# Nanobody replacements against a Nocardia PqqD family protein

The target is a PqqD family protein from Nocardia, or possibly one domain of it: MNTPSPTMPTAAAASVTRTGDMWTLVPSTADGEVLVVNHTGHQIFQHCDGRHSASDIAHELAEMTGVSADDVIEDVTRFVHRLAAAGLVAR

The starting nanobody, numbered sequentially along the chain: QVQLQESGGGLVQPGGSLRLSCAASGSFFRLNDMGWYRQAPGKQREPVAISYPNGSTEYAEPVKGRFTISRDNAQNKVYLQMNSLKPEDTAVYYCWLEDFFTNRESWGQGTQVTVSS

In silico complex, binder last:
């Protein structure tokens, strides 16, 4: 499988711990990377359930932020790639 | 990881102008807040100018009307045009960015601006 980010991203097994307003995402793999994210980053991670495209996620975020959907789609796609590189999203 | 590199600092006479540049590289998000902070000797680091993704800007009161922040998202750069410089503007100026998804702040190494006769 050579695709770095799937069209319907799916979270890998991970430990999720909330501390205050931040969320620690710990991948299950030995070579993964721990990421600490805010509420928005956590919402995107939770939408990586195999049932939402990056476009679906981006439209929800654009409604919340008032920023162009085109700008949000690019940033969501980059963030999903970052999650995948950390071992938090299936590649 | 975002890396920030400032340039454009130096020594200038009162009333003079300088333009600071900051290049961002690495994993970069267009939704990030970007801007400039400064720290004068013996003082806390303070915000100078912030550029928000929606095009709005925010300036510290002492610099309003004299400094202008601008942003080039295509080149991942932010600029600070500093006009009518005063000795009290003397400080190390830091490029700053806040990650939209993680709140992680990234800082450049700083560039010295000295306004002196």
């Amino acid at each position: 499988m050579n695709t770095p980010s799937p069209t319907m991203p799916t979270a890998a097994a991970a430990s999720v711990t909330r501390t205050g307003d931040m969320w620690t995402l710990v991948p299950s793999t030995a070579d993964g990377e721990v990421l600490v994210v805010n509420h928005t980053g956590h919402q995107i991670f939770q939408h990586c359930d195999g049932r939402h495209s990056a476009s679906d996620i981006a439209h929800e975020l654009a409604e919340m932020t008032g920023v162009s959907a085109d700008d949000v789609i690019e940033d969501v796609t980059r963030f999903v790639h970052r999650l995948a590189a950390a071992g938090l999203v299936a590649r | 990881q975002v890396q920030l590199q400032e340039s454009g600092g130096g020594l200038v006479q009162p009333g003079g102008s300088l333009r600071l540049s900051c290049a961002a590289s690495g994993s970069f998000f267009r939704l990030n807040d970007m801007g400039w902070y400064r720290q004068a000797p013996g003082k806390q680091r303070e915000p100078v100018a912030i550029s928000y993704p929606n095009g709005s800007t925010e300036y510290a009161e002492p610099v309003k009307g004299r400094f202008t922040i601008s942003r080039d998202n295509a080149q991942n750069k932010v600029y600070l045009q500093m006009n009518s410089l005063k000795p009290e503007d003397t400080a190390v100026y830091y490029c700053w960015l806040e990650d939209f998804f993680t709140n992680r702040e990234s800082w450049g190494q700083g560039t010295q601006v000295t306004v002196s006769s």

All structures here are computed, and every verdict on binding comes from a predicted score for the interface, not from a measurement.

## CDR3 near the target's strands

The first design makes the replacement Thr102→Ser in the nanobody's CDR3, where the threonine rests against Val37 on a strand of the target. It ranks lower than the starting design, which remains the incumbent. The variant has no reliable pose, so its contacts cannot be read. Serine keeps the hydroxyl but lacks the methyl group, which may be needed to meet the valine or to shape the loop.

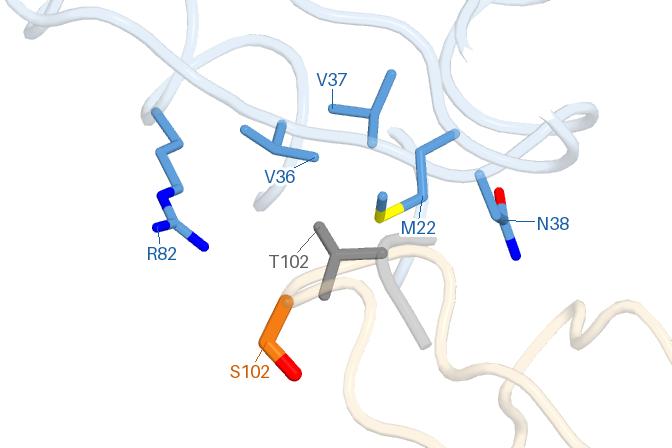
Thr102→Ser near target Met22, Val37 and Asn38, with the old side chain in gray, the new one in orange and the target's residues in blue. Here and below, any dashes link polar atoms that lie close in one sampled model; only those that persist from model to model count as bonds in the text.

Asn103→Arg changes the next CDR3 residue, which lies against the target's Met22 and Asn38 and forms a hydrogen bond with the latter. The ranking is about the same, and Asn103 stays. Arginine still touches Met22 but gives up Asn38, while the nanobody's Phe101 loses contact with target Asp75. This suggests that the hydrogen bond from position 103 is dispensable, at least when a long side chain can still reach the methionine.

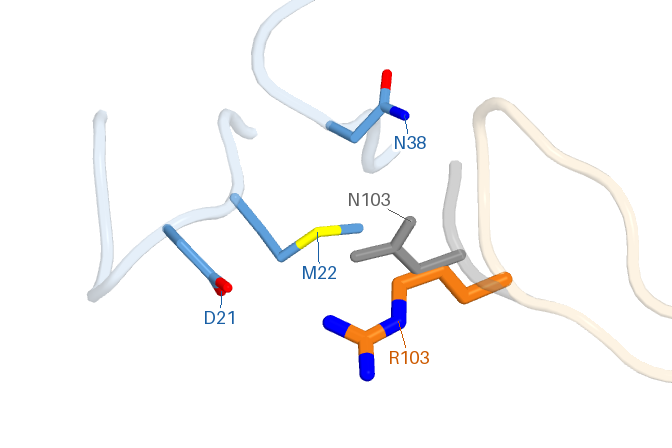
Asn103→Arg with target Asp21, Met22 and Asn38.

## CDR1 at Asp75, Arg78 and Phe79

In CDR1, Phe29 lies on a helical surface formed by the target's Asp75, Arg78 and Phe79. With Phe29→Trp, the predicted effect is neutral and the incumbent is unchanged. The tryptophan only grazes Asp75 and Arg78, and the neighboring Arg30 picks up a salt bridge to target Asp71. The larger ring apparently fits less closely, and the new charge pair may make up the difference.

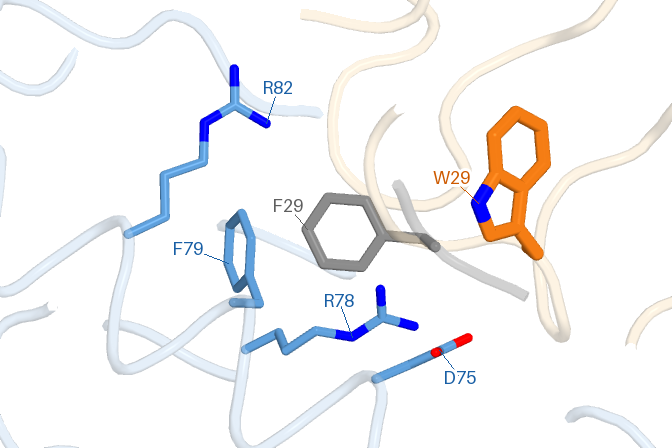
Phe29→Trp with target Asp75, Arg78, Phe79 and Arg82.

## The middle of CDR3

Phe101→Ile alters a residue with many partners. The nanobody's Phe101 forms a backbone-to-backbone hydrogen bond with Asn38, in a target loop, and sets its ring among the helical residues Thr40, Gly41, Ile44, Asp75 and Phe79. The design is inferior by the score and is dropped. No dependable binding mode emerges for it. Isoleucine is also hydrophobic, but it is shorter and branches near the backbone, so it probably cannot fill a space that suits a flat ring.

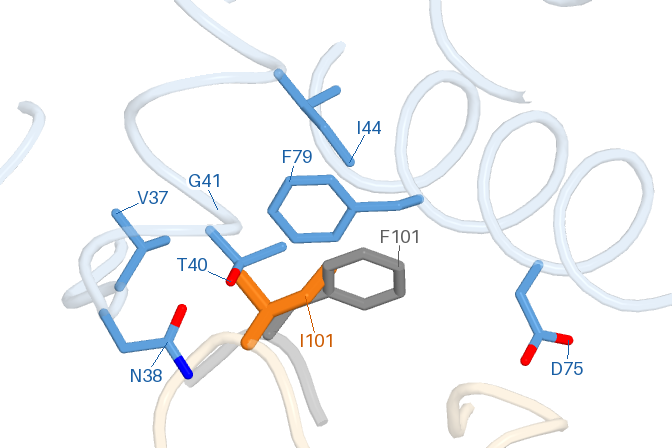
Phe101→Ile laid onto the earlier design's pose, with target residues including Asn38, Thr40, Gly41, Ile44 and Phe79.

Phe101→Gly removes the side chain from that same pocket. The result is a predicted loss, and the phenylalanine is kept. Again the placement on the target is uncertain. Glycine could in principle still make the backbone bond to Asn38, so that bond alone seems unable to hold the loop in place.

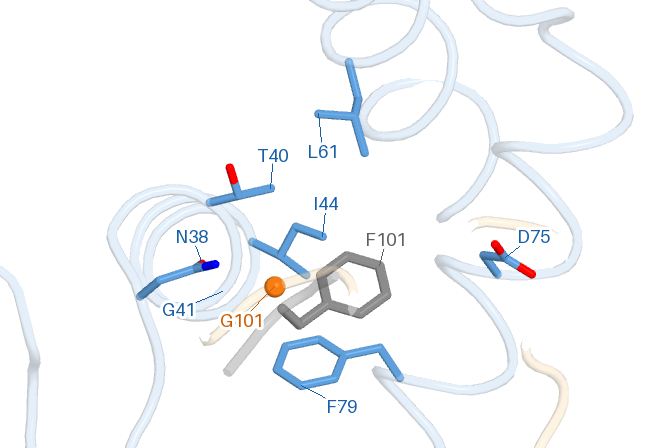
Phe101→Gly laid onto the earlier design's pose, with target residues including Asn38, Ile44, Asp75 and Phe79.

Thr102→Lys puts a long, charged side chain where threonine meets target Val37. This is predicted to diminish binding, so the starting design holds its place. The variant yields no trustworthy pose. Since a smaller and a larger residue both fall short, the compact, branched shape of threonine may be what this position needs.

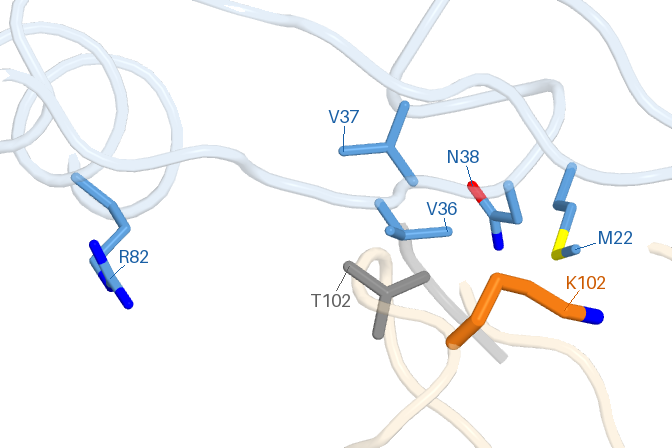
Thr102→Lys with target Met22, Val36, Val37, Asn38 and Arg82.

The next design carries Phe100→Gly. In the incumbent, this CDR3 phenylalanine leans on the target's helical Leu61, and its backbone forms a hydrogen bond with Asn38. The design ranks higher and becomes the incumbent. Gly100 keeps the backbone bond and no longer touches Leu61, so the contacts alone do not explain the gain. Glycine allows backbone angles that other residues resist, and it may let the loop settle more comfortably around Phe101.

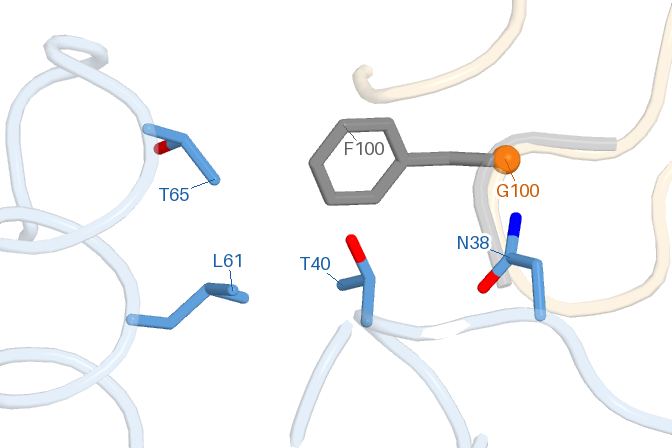
Phe100→Gly with target Asn38, Thr40, Leu61 and Thr65.

On the Gly100 background, Phe101→Leu replaces the ring that sits among target Thr40, Gly41, Ile44, Asp75 and Phe79. The predicted effect is strongly negative, and the replacement is discarded. Leucine preserves the backbone bond to Asn38 and still reaches Thr40 and Phe79, but Gly41, Ile44 and Asp75 drop out of contact. The likely cost is a pocket left partly empty.

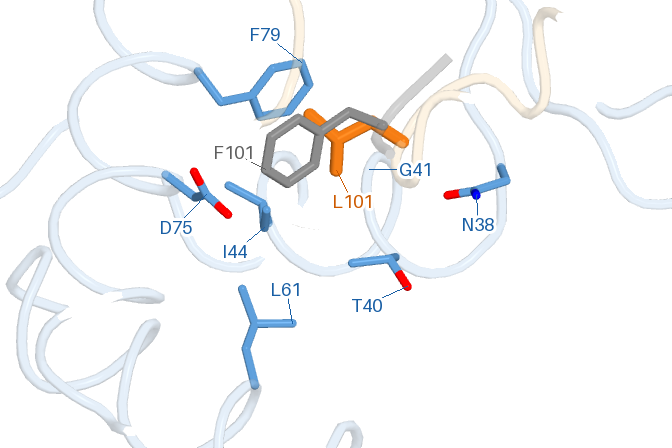
Phe101→Leu with target residues including Asn38, Thr40, Gly41, Ile44, Asp75 and Phe79.

Asp99→Tyr changes a CDR3 residue that only brushes the target's Asn38. The design ranks far lower, and Asp99 is retained. It has no well-defined pose, and so faint an original contact does not account for so large a drop. The aspartate may support the loop's conformation or complement nearby positive charge, or the tyrosine may simply be too bulky.

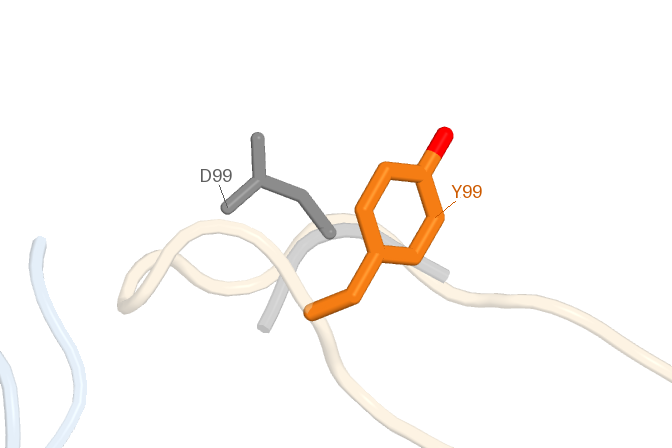
Asp99→Tyr, with no target residue close enough to be drawn.

## CDR1 and Phe101 along the target's helices

Phe29→Leu puts an aliphatic side chain in place of the CDR1 ring that covers target Asp75, Arg78 and Phe79. By the score, it is level with the incumbent, and it is not adopted. Leucine stays against Asp75 and Arg78 but does not reach Phe79. Together with the tryptophan result, this suggests that position 29 accepts hydrophobic residues of different shapes, even without the Phe79 contact.

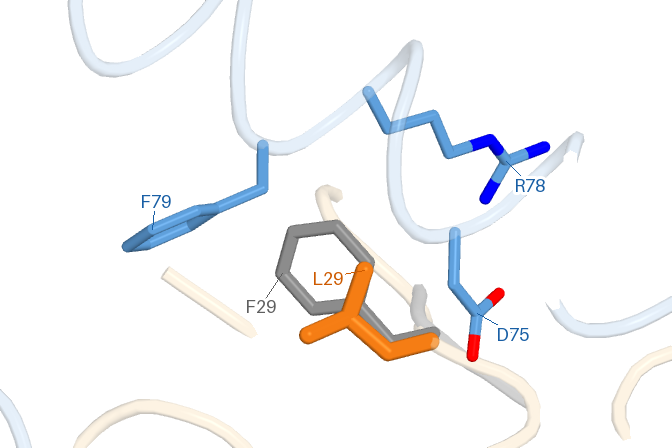
Phe29→Leu with target Asp75, Arg78 and Phe79.

Next comes Arg30→Ile, also in CDR1. In the starting design the arginine forms a salt bridge with target Glu74, but in the incumbent it simply lies against Asp71, with a backbone hydrogen bond to Asp75. The replacement is predicted to boost binding and is carried forward alongside Gly100. Isoleucine makes the same contacts, which leaves the reason open. A compact, less flexible side chain may provide that packing at lower cost than an arginine with no steady charge partner, even on an acidic surface.

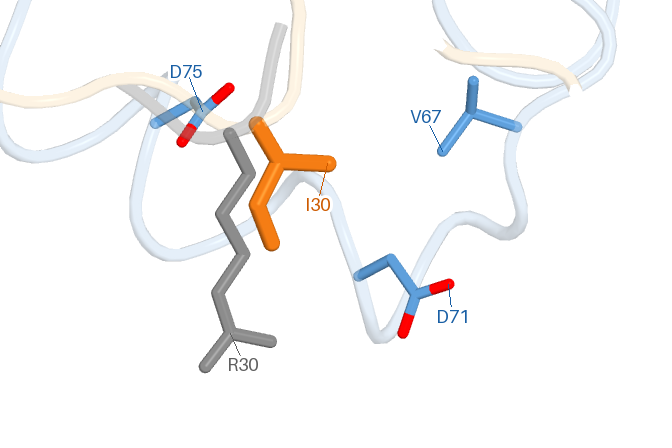
Arg30→Ile with target Val67, Asp71 and Asp75.

With Ile30 and Gly100 in place, Phe101→Ala leaves just a methyl group where the ring meets target Thr40, Gly41, Ile44, Asp75 and Phe79. A large predicted loss follows, and the incumbent stands. The variant cannot be placed on the target with confidence. As with glycine, the probable cause is that too little side chain remains to anchor CDR3.

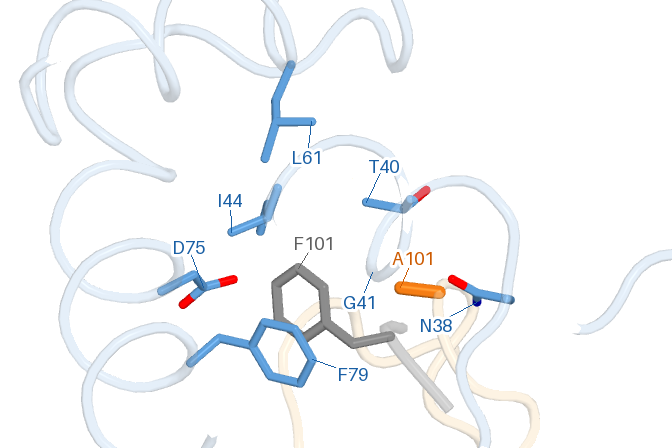
Phe101→Ala laid onto the earlier design's pose, with target residues including Asn38, Gly41, Ile44 and Phe79.

Phe101→Leu is then tried on this newer background, where the phenylalanine has the same pocket contacts and the same backbone bond to target Asn38. The design is far inferior by the score and is set aside. Leucine again keeps only that bond and its contacts with Thr40 and Phe79. This time CDR1 changes too: Ile30 gains contact with target Val72, but Phe29 comes away from Arg78 and Phe79, and Leu31 loses its backbone hydrogen bond to Asp75. Both loops touch Asp75 and Phe79 in the incumbent, so a poor fit in CDR3 may unsettle CDR1 as well.

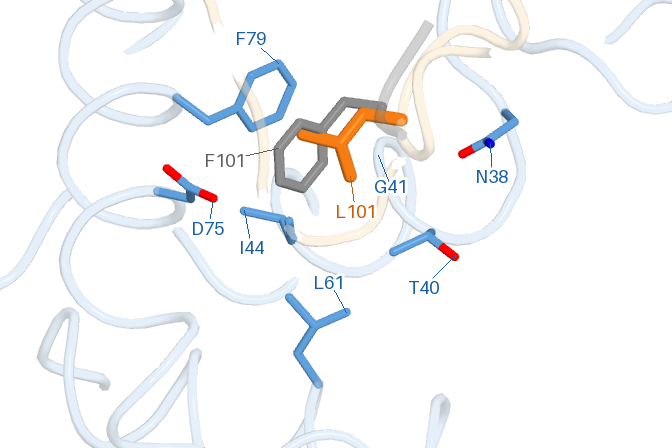
Phe101→Leu with target residues including Asn38, Thr40, Ile44, Asp75 and Phe79.

Phe29→Tyr adds a hydroxyl to the CDR1 ring lying on target Asp75, Arg78 and Phe79. The predicted effect is positive, and Tyr29 joins Ile30 and Gly100 in the incumbent. Tyrosine touches the same residues as phenylalanine, and no new hydrogen bond appears to explain the gain. One possibility is that it preserves the ring's fit while offering a polar tip better suited to the charged surroundings.

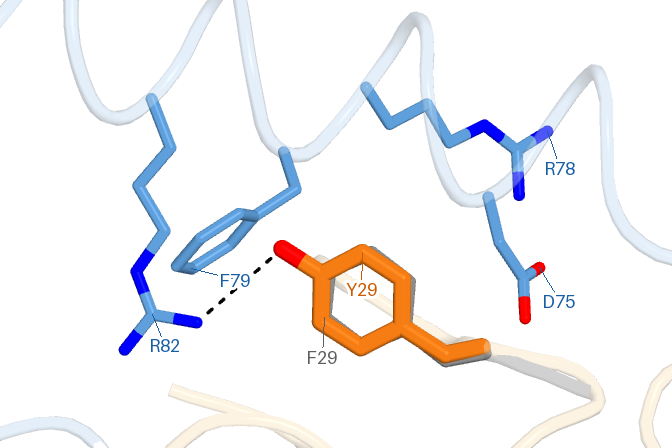
Phe29→Tyr with target Asp75, Arg78, Phe79 and Arg82.

Tyr29→His tries a smaller, more polar ring against that same patch of Asp75, Arg78 and Phe79. It ranks much lower, so tyrosine stays. Histidine holds on to Asp75 alone. Phenylalanine, tryptophan, leucine and tyrosine all reach Arg78 at least lightly, which suggests that the position needs enough nonpolar surface to extend to that arginine. Being aromatic is evidently not sufficient.

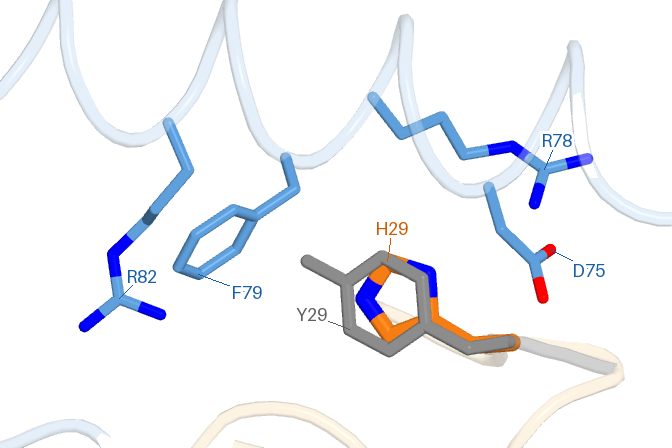
Tyr29→His with target Asp75, Arg78, Phe79 and Arg82.

Phe101→Tyr adds a hydroxyl to the CDR3 ring that is lodged among target Thr40, Gly41, Ile44, Asp75 and Phe79. This is predicted to diminish binding sharply, and the incumbent keeps Phe101. The nanobody shifts on the target, leaving Tyr101 against Phe79 and Arg82, out of the pocket and without the backbone bond to Asn38. A salt bridge that the incumbent's Asp99 makes with target Arg82 is also lost. The pocket probably has neither room nor a partner for the hydroxyl, so the same chemical change can suit position 29 and disrupt position 101.

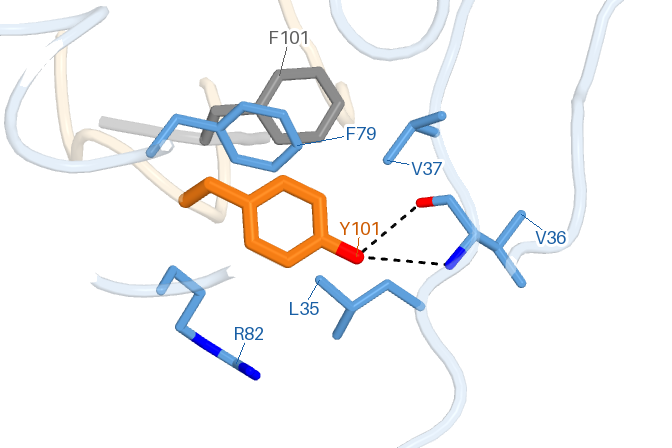
Phe101→Tyr with the old nanobody laid onto the new pose, showing target Leu35, Val36, Val37, Phe79 and Arg82.

## The flank of CDR3

Arg104→Glu reverses the charge of a CDR3 residue that has no consistent contact with the target. There is essentially no predicted change, and Arg104 is kept. The glutamate makes only glancing contact with target Arg82. Opposite charges this loosely associated probably contribute little, since water competes for both.

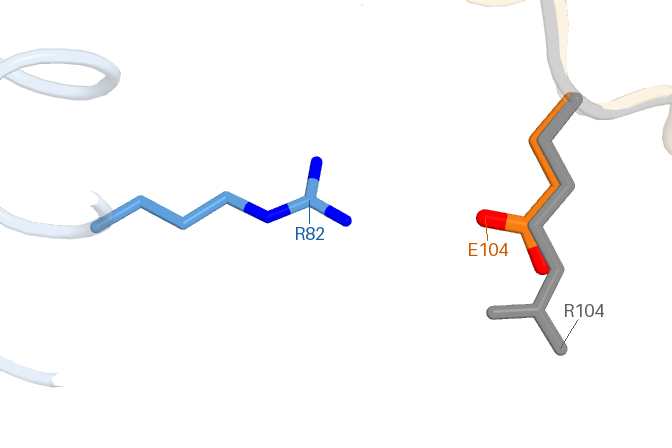
Arg104→Glu with target Arg82.

## What the target wants

The best design overall carries Phe29→Tyr/Arg30→Ile/Phe100→Gly. It ranks far higher than the starting nanobody, and its interface is predicted with confidence.

Its sequence is: QVQLQESGGGLVQPGGSLRLSCAASGSFYILNDMGWYRQAPGKQREPVAISYPNGSTEYAEPVKGRFTISRDNAQNKVYLQMNSLKPEDTAVYYCWLEDGFTNRESWGQGTQVTVSS

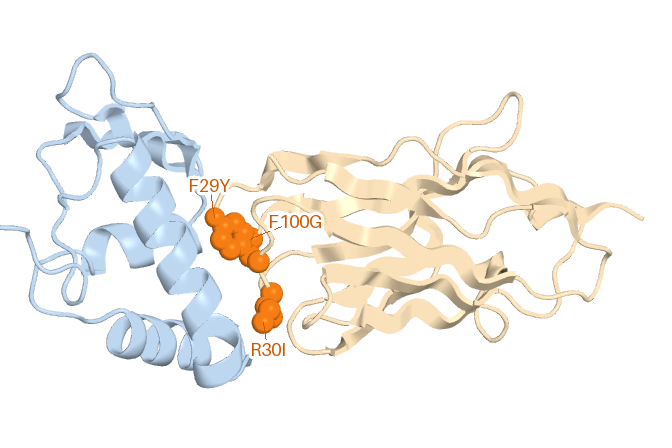
The whole final complex, with the target in pale blue, the nanobody in pale orange and the side chains that differ from the start as orange spheres.

Above all, the predictions favor phenylalanine at nanobody position 101, filling the pocket of target Thr40, Gly41, Ile44, Asp75 and Phe79. Smaller residues, aliphatic residues and tyrosine all rank lower there. Beside it, they favor glycine over phenylalanine at position 100, with the backbones of both Gly100 and Phe101 bonded to target Asn38. Asp99, which pairs with target Arg82 in the final model, is preferred to tyrosine. Thr102 is preferred to serine or lysine, although it is not among the final model's main contacts. Asn103 meets target Met22 and Asn38 but can give way to arginine, and reversing the charge at 104 makes little difference.

In CDR1, the predictions favor a sizeable, mostly nonpolar side chain at position 29 against target Asp75, Arg78 and Phe79, with tyrosine the best tried and histidine the one to avoid. At position 30, isoleucine is preferred to arginine next to target Asp71. The backbone of Phe28 bonds to target Arg78, and those of Ile30 and Leu31 bond to Asp75. Leu31 also rests on target Thr65, Val67 and Val72, though neither it nor Phe28 is varied here. Across both loops, the predictions reward a close fit and intact backbone hydrogen bonds, while extra bulk or added charge brings no gain.